Q: A lone phenylalanine sits among the histidines and glycines of this site on a PAAR domain-containing protein. How does an antibody Fv meet it?

The target: MDKAIVCIGDHCTGIPVHVCMSGSSNVFVNGKSACRKSDILTLGETLTQGSNSVFSNGIGVARTGNLVSCGFHVMSVSKNVFAG

The starting design: VH: QVQLVESGGGVVQPGRSLRLSCAASGFTFSDYDMHWVRQTTGKGLEWVAIIKYNGKNKYYADSVKGRLTISRDNSKNTLYLQMNSLRVEDTALYYCARDIIEEGRYLNVFDIWGQGTMVTVSS VL: DIQMTQSPSTLSASVGDRVTITCRASQSIYDYLAWYQQKPGKAPNLLIYKASTLQSGVPSRFSGSGSGTEFTLTISSLQPDDFATYYCQQAYTYLTFGQGTRVEIK

The two are predicted to dock like this:
Amino acid sequence: MDKAIVCIGDHCTGIPVHVCMSGSSNVFVNGKSACRKSDILTLGETLTQGSNSVFSNGIGVARTGNLVSCGFHVMSVSKNVFAG
Amino acid sequence: QVQLVESGGGVVQPGRSLRLSCAASGFTFSDYDMHWVRQTTGKGLEWVAIIKYNGKNKYYADSVKGRLTISRDNSKNTLYLQMNSLRVEDTALYYCARDIIEEGRYLNVFDIWGQGTMVTVSS
Amino acid sequence: DIQMTQSPSTLSASVGDRVTITCRASQSIYDYLAWYQQKPGKAPNLLIYKASTLQSGVPSRFSGSGSGTEFTLTISSLQPDDFATYYCQQAYTYLTFGQGTRVEIK
């Protein structure tokens, strides 16, 4: 199942919630930068997973359900662009 | 079959300590995030703490932070709650609960519960 | 903390009635909402997660709906086994429960 791409401004569930703050300089979904593995969330957390098939500058793009270093999962509010 | 069994509850005076245990069986314990949830007639259900599947992340409700400590031993399939500096308001039935997994995600929803162990804190 | 408010607190109904219980969150929790049933002396039993996904083994007369801040649990035709207390729980952050709705015989 393809999953929605995570962008700057999207967030994890968790305790507390963290928001993705960094992303691609050249891949955008609905005008927002796509987040990728190792991109930064609030309070110093990072994305620890990304796609193994869809990349931005060699770095896997993040999708709904990818892990954050806090141990919770990030989600996208977008419904219209997906990656496998 | 899949089962969680709590133990270690009892009657204690304020300021004392208890250690609760939860024995898991019938599933791969180390794959699952685990929680403690407590219940009283006055406050209903209250989430207490989570420990992630690998033991590396632990989070607590504000009401118990600094006094209660969640831990797990994946080699013994056991979840623990160390309860220190107990207060009357900690009186509750304590459940351990298994977090559901769906498509590789831990959803913070409890699909398996134990029977609970009663903790009573009174003078 | 995200407060979860259920209504009504107590509901009297007859077998065969359609029963609706509402749960409101103090801020958006998207679809991270679960419903539990609890009978006296027993642990809670998961009915629904992700607002509308029915847990395996739960009768189809139970359904959930809603997103954001307002959610409903519906029992389409109440059965004797359904007299119990129902709780909603937000699964978004710091995990909080509603205060419960007791469904009792009219």
């Amino acid at each position: 199942m393809d999953k929605a791409i995570v962008c700057i401004g999207d967030h994890c569930t968790g305790i507390p919630v963290h928001v993705c703050m960094s992303g691609s300089s050249n891949v955008f979904v609905n005008g927002k930068s796509a987040c990728r593995k190792s991109d930064i969330l609030t309070l110093g957390e990072t994305l620890t997973q990304g796609s193994n098939s869809v990349f931005s500058n060699g770095i896997g793009v993040a999708r709904t359900g990818n892990l954050v270093s806090c141990g919770f999962h990030v989600m996208s509010v977008s419904k219209n662009v997906f990656a496998g | 079959q899949v089962q969680l069994v709590e133990s270690g509850g009892g009657v204690v005076q304020p300021g004392r300590s208890l250690r609760l245990s939860c024995a898991a069986s019938g599933f791969t314990f180390s794959d699952y995030d685990m929680h403690w949830v407590r219940q009283t007639t006055g406050k209903g259900l209250e989430w207490v703490a989570i420990i992630k599947y690998n033991g590396k992340n632990k989070y607590y409700a504000d009401s118990v932070k600094g006094r209660l400590t969640i831990s797990r031993d994946n080699s013994k399939n056991t979840l623990y709650l160390q309860m220190n500096s107990l207060r009357v308001e900690d009186t509750a039935l304590y459940y351990c609960a298994r977090d559901i997994i769906e498509e590789g995600r831990y959803l913070n929803v409890f699909d398996i519960w134990g029977q609970g162990t009663m903790v009573t804190v009174s003078s | 903390d995200i407060q979860m408010t259920q209504s009504p607190s107590t509901l009297s109904a007859s077998v065969g009635d359609r029963v609706t219980i509402t749960c409101r969150a103090s801020q958006s929790i998207y679809d991270y909402l679960a419903w539990y049933q609890q009978k006296p002396g027993k642990a809670p039993n998961l009915l629904i997660y992700k607002a509308s996904t029915l847990q395996s083994g739960v009768p189809s007369r139970f359904s959930g709906s809603g997103s954001g801040t307002e959610f409903t649990l519906t029992i389409s035709s109440l059965q004797p086994d359904d007299f119990a207390t129902y709780y909603c729980q937000q699964a978004y952050t710091y995990l909080t429960f509603g205060q419960g709705t007791r469904v009792e015989i009219k």

A: That is target F72, with each chain numbered sequentially. Heavy-chain I50 and Y59 rest against it, while the light chain covers target H11, M75 and much of the T13–V17 loop. Every structure and binding outcome here is computed, not measured.

Q: Heavy-chain K52 hydrogen-bonds to the target G71 backbone, heavy-chain R105 contacts target H73, and light-chain Y30 lies against target H11 and M75. Does heavy-chain K52W+R105L with light-chain Y30I lose affinity?

A: Yes, the predicted loss is large, and no reliable pose emerges. Losing the lysine's bond may matter, but the three changes cannot be separated.

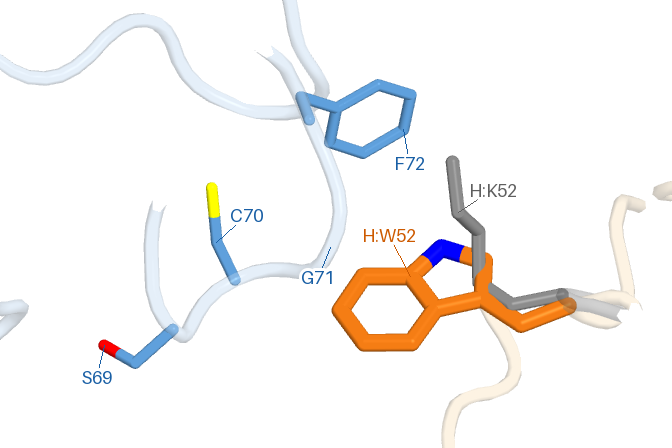
Heavy-chain K52W, overlaid on the earlier pose near target G71 and F72, with the old side chain gray, the new orange and target residues blue. These views use one predicted model apiece and draw its polar contacts as dashes; some don't hold up in repeat predictions, and the text doesn't count them.

Q: Heavy-chain Y59 touches target I15 and F72 and hydrogen-bonds to the C70 backbone. What is the effect of Y59W?

A: Negative, and strongly so in the prediction. With no dependable pose, one can only infer that tryptophan fits poorly and cannot replace the hydroxyl's bond.

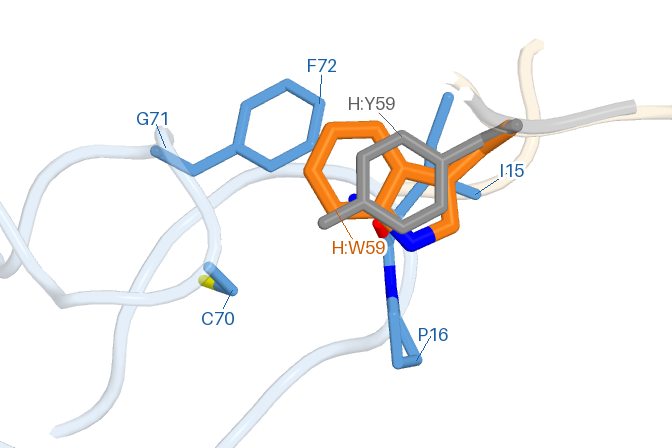
Heavy-chain Y59W beside target I15, C70 and F72.

Q: Heavy-chain N108 grazes target T13 and F72. Is complex formation favoured by heavy-chain K52M+R105T+N108F, which also replaces the contacts with target G71 and H73?

A: It is predicted to be heavily disfavoured, and the pose is uncertain. Methionine cannot make the lysine's bond, though any of the changes could be responsible.

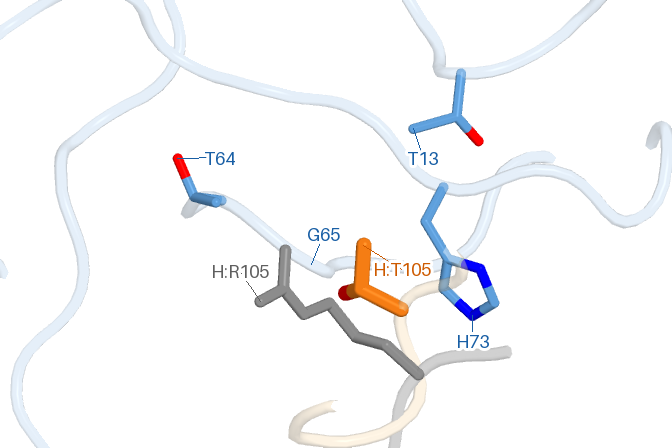
Heavy-chain R105T near target G65 and H73.

Q: In heavy-chain CDR-H3, G104 and Y106 only brush target H73, while R105 presses against it. Is G104S+R105G+Y106R tolerated?

A: Yes, and predicted affinity improves greatly, making this the working design. The R106 backbone hydrogen-bonds to target H73, while S104 and G105 touch lightly. Heavy-chain N108 gains a bond to the target T13 backbone. Light-chain Y32 takes over the target H11 bond from Y92, and light-chain Y30 and Y92 give up some packing. The loop probably seats better, though no single change can be credited.

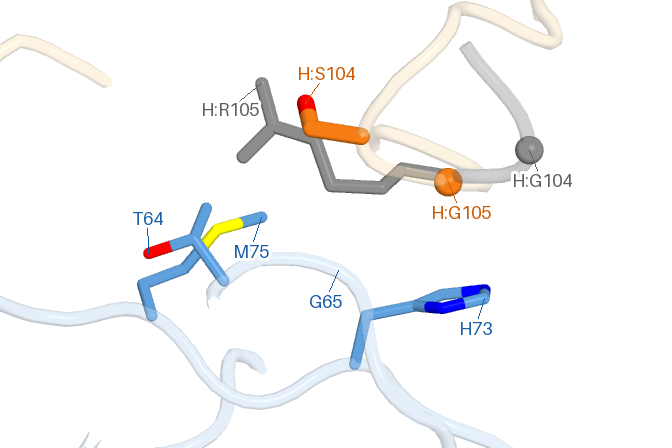
Heavy-chain G104S+R105G near target G65, H73 and M75, with the old binder laid onto the new pose.

Q: Heavy-chain G105 now hardly reaches target H73. After G105M, how well does the antibody bind?

A: Better, by the prediction, so the change joins the working design. Methionine lies against target G65, H73 and M75, its flexible nonpolar side chain probably filling space that glycine leaves empty.

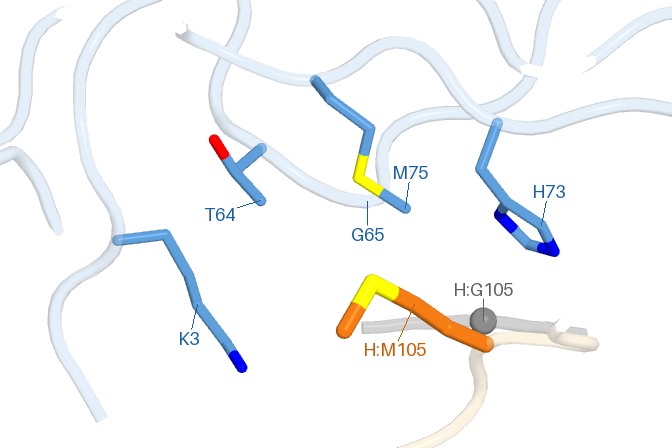
Heavy-chain G105M beside target G65, H73 and M75.

Q: Light-chain Y92 contacts target H11 and V17, and light-chain T93 touches V17 and bonds to the G14 backbone. What happens with light-chain Y92L+T93Y plus heavy-chain Y59L, at the tyrosine beside target F72?

A: Predicted binding drops sharply, with no trustworthy pose. Two aromatic rings and two hydrogen-bonding side chains are replaced at once, so the cause is unresolved.

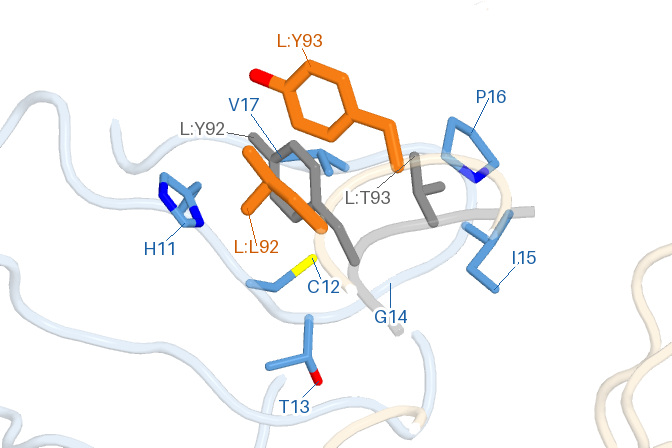
Light-chain Y92L+T93Y near target H11, G14 and V17.

Q: Light-chain Y32 hydrogen-bonds to target H11 and packs against both H11 and T13. Does Y32M lose affinity?

A: Yes, in the model. Methionine keeps only the T13 contact, and heavy-chain M105 slips off target M75. Light-chain Y30 and Y92 pick up bonds to H11, apparently without making up for the missing ring and hydroxyl.

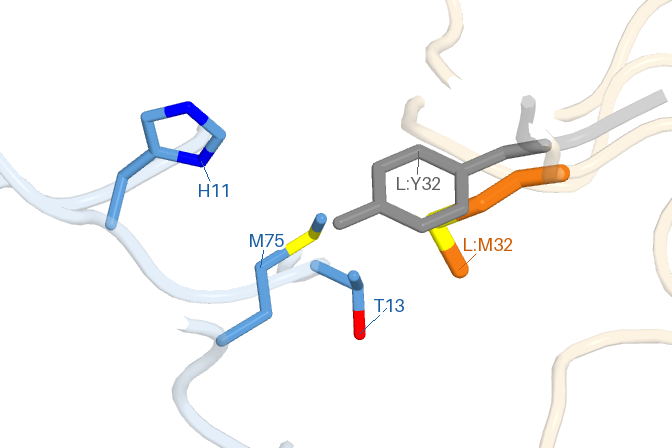
Light-chain Y32M beside target H11 and T13.

Q: Light-chain Y30 rests on target H11 and V77, Y32 bonds to H11, and T93 bonds to the G14 backbone. What is the effect of light-chain Y30G+Y32F+T93S?

A: Strongly negative, as computed, and no convincing pose is found. Removing a ring and a hydroxyl around target H11 is a plausible cause, but neither is isolated.

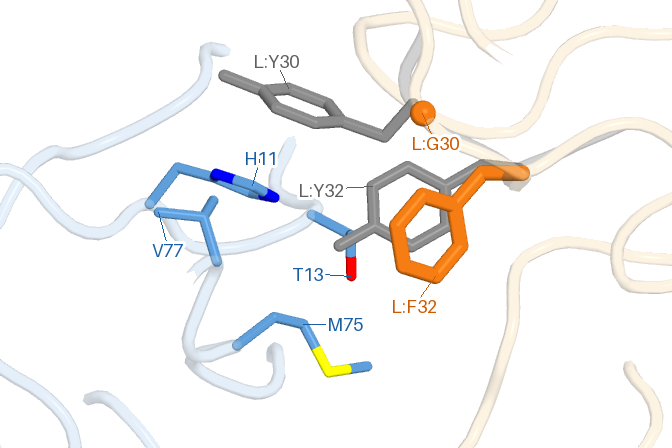
Light-chain Y30G+Y32F, overlaid on the earlier pose near target H11, T13 and V77.

Q: Is the complex favoured or disfavoured by light-chain Y92P, at the ring against target H11 and V17?

A: Strongly disfavoured in the prediction, with the pose unsettled. Proline removes the ring and constrains the backbone, which may distort CDR-L3.

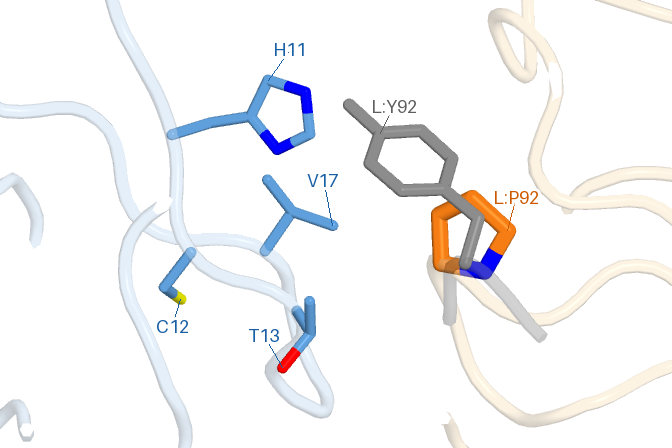
Light-chain Y92P near target H11 and V17.

Q: Heavy-chain I50 and Y59 contact target F72, and light-chain Y94 covers target I15 and P16. Is heavy-chain I50V+Y59H with light-chain Y94L tolerated?

A: No, much predicted affinity is lost. Heavy-chain H59 keeps the tyrosine's contacts and adds a bond to the target I15 backbone, but V50 scarcely reaches F72 and light-chain L94 loses P16. Thinner packing may outweigh the extra bond.

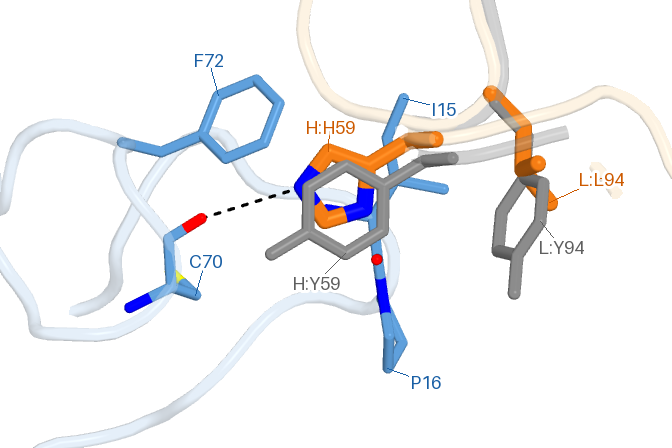
Heavy-chain Y59H and light-chain Y94L around target I15, P16, C70 and F72.

Q: Heavy-chain N108 bonds to the target T13 backbone and leans on F72. After N108G, how well does the antibody bind?

A: Less well, the model suggests. Glycine makes no lasting contact, and a new backbone bond between light-chain Y92 and target G14 seems not to compensate. The asparagine probably helps by bridging two parts of the site.

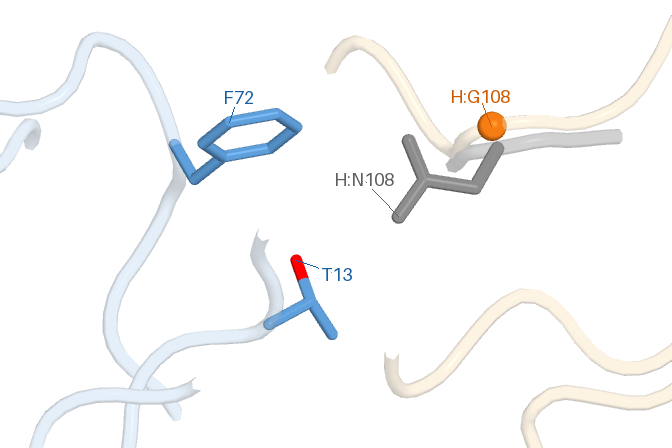
Heavy-chain N108G beside target T13 and F72.

Q: Heavy-chain I50 touches target F72, K52 bonds to the G71 backbone, and the R106 backbone bonds to H73. What happens to binding with heavy-chain I50L+K52H+R106P?

A: It is predicted to fall steeply. L50 and H52 retain their packing, but the bonds to target G71 and H73 both disappear. Histidine is shorter than lysine and proline has no backbone NH, so either may contribute.

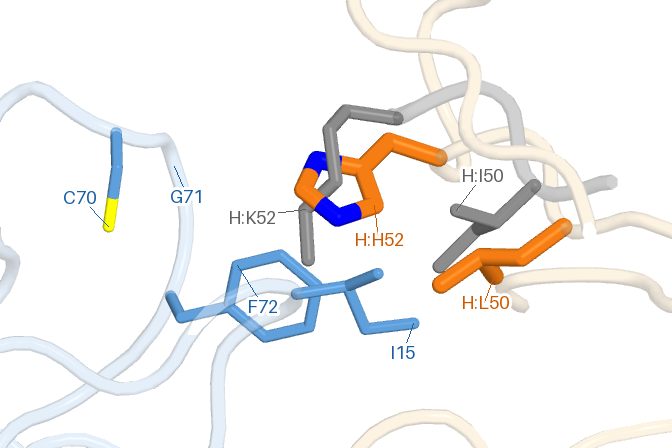
Heavy-chain I50L+K52H near target G71 and F72.

Q: Heavy-chain E103 forms a salt bridge with target K3, heavy-chain S104 skims target H73, and light-chain Y94 covers target I15 and P16. Does heavy-chain E103N+S104D with light-chain Y94I lose affinity?

A: Yes, the computed loss is large. Neutral N103 gives up the salt bridge, D104 remains peripheral, and light-chain I94 only grazes target G14 and I15. Lost charge pairing and lost packing could both count.

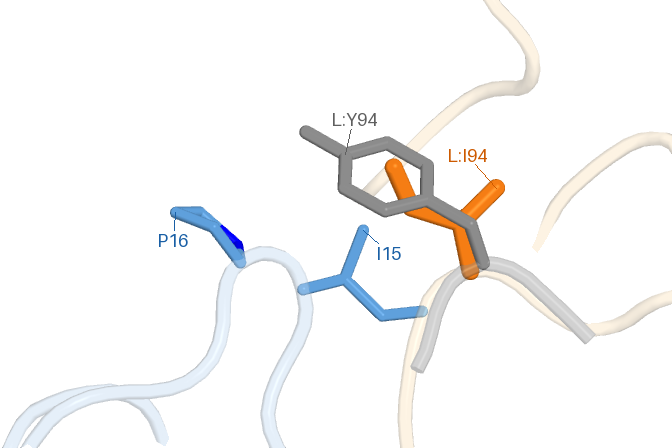
Light-chain Y94I beside target I15 and P16.

Q: Heavy-chain R106 bonds to target H73 through its own backbone. What is the effect of R106E?

A: Negative, as predicted. Yet glutamate contacts target F72 and bonds to both the backbone and side chain of H73, so the contacts do not explain the loss. The reversed charge may be unfavourable.

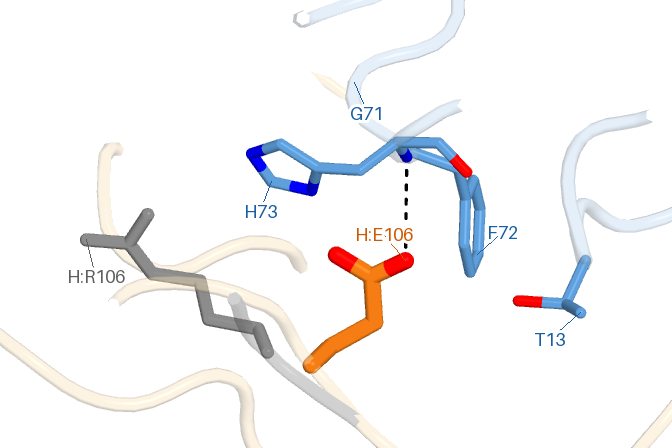
Heavy-chain R106E near target F72 and H73.

Q: Is complex formation favoured by light-chain Y92F, where tyrosine lies against target H11 and V17?

A: It is predicted to be about unaffected, and the working design keeps tyrosine. Phenylalanine preserves both contacts, suggesting that the ring matters here and the hydroxyl is dispensable.

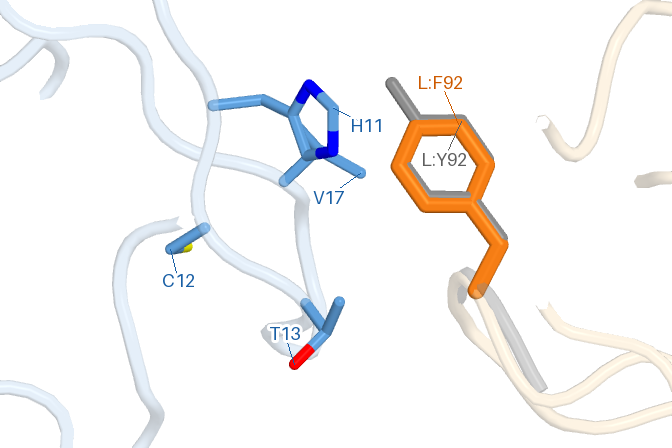
Light-chain Y92F beside target H11 and V17.

Q: Which design comes out best?

A: The one with heavy-chain G104S+R105M+Y106R, which has a confidently modelled interface and is predicted to bind far better than the start.

Its sequence: VH: QVQLVESGGGVVQPGRSLRLSCAASGFTFSDYDMHWVRQTTGKGLEWVAIIKYNGKNKYYADSVKGRLTISRDNSKNTLYLQMNSLRVEDTALYYCARDIIEESMRLNVFDIWGQGTMVTVSS VL: DIQMTQSPSTLSASVGDRVTITCRASQSIYDYLAWYQQKPGKAPNLLIYKASTLQSGVPSRFSGSGSGTEFTLTISSLQPDDFATYYCQQAYTYLTFGQGTRVEIK

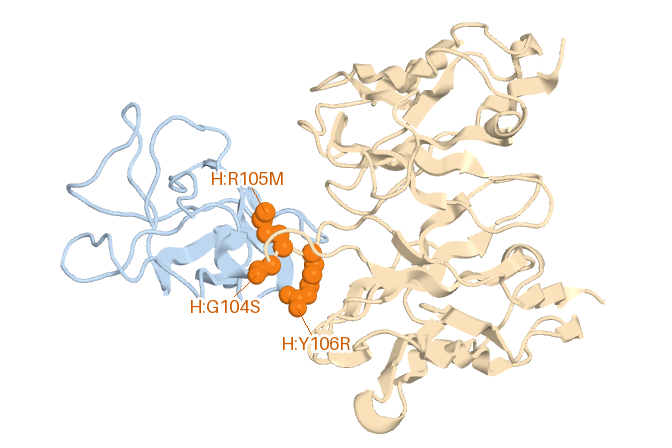
The whole final complex, with the target pale blue, the binder pale orange and side chains that differ from the start as orange spheres.

Q: What does this target want from a binder?

A: The predictions favour a flexible nonpolar side chain at heavy-chain 105, against target G65, H73 and M75, and arginine over glutamate at 106. They favour heavy-chain N108 bridging target T13 and F72, and heavy-chain Y59 between target I15 and F72, bonding to the C70 backbone. Target H11 suits a tyrosine at light-chain 32 and an aromatic ring at light-chain 92.

Heavy-chain I50, K52 and E103 and light-chain Y30, T93 and Y94 also look worth keeping, though they are only changed in combinations. The predictions argue against tryptophan at heavy-chain 59, proline at light-chain 92, and stripping away side chains that hydrogen-bond to the target's backbone.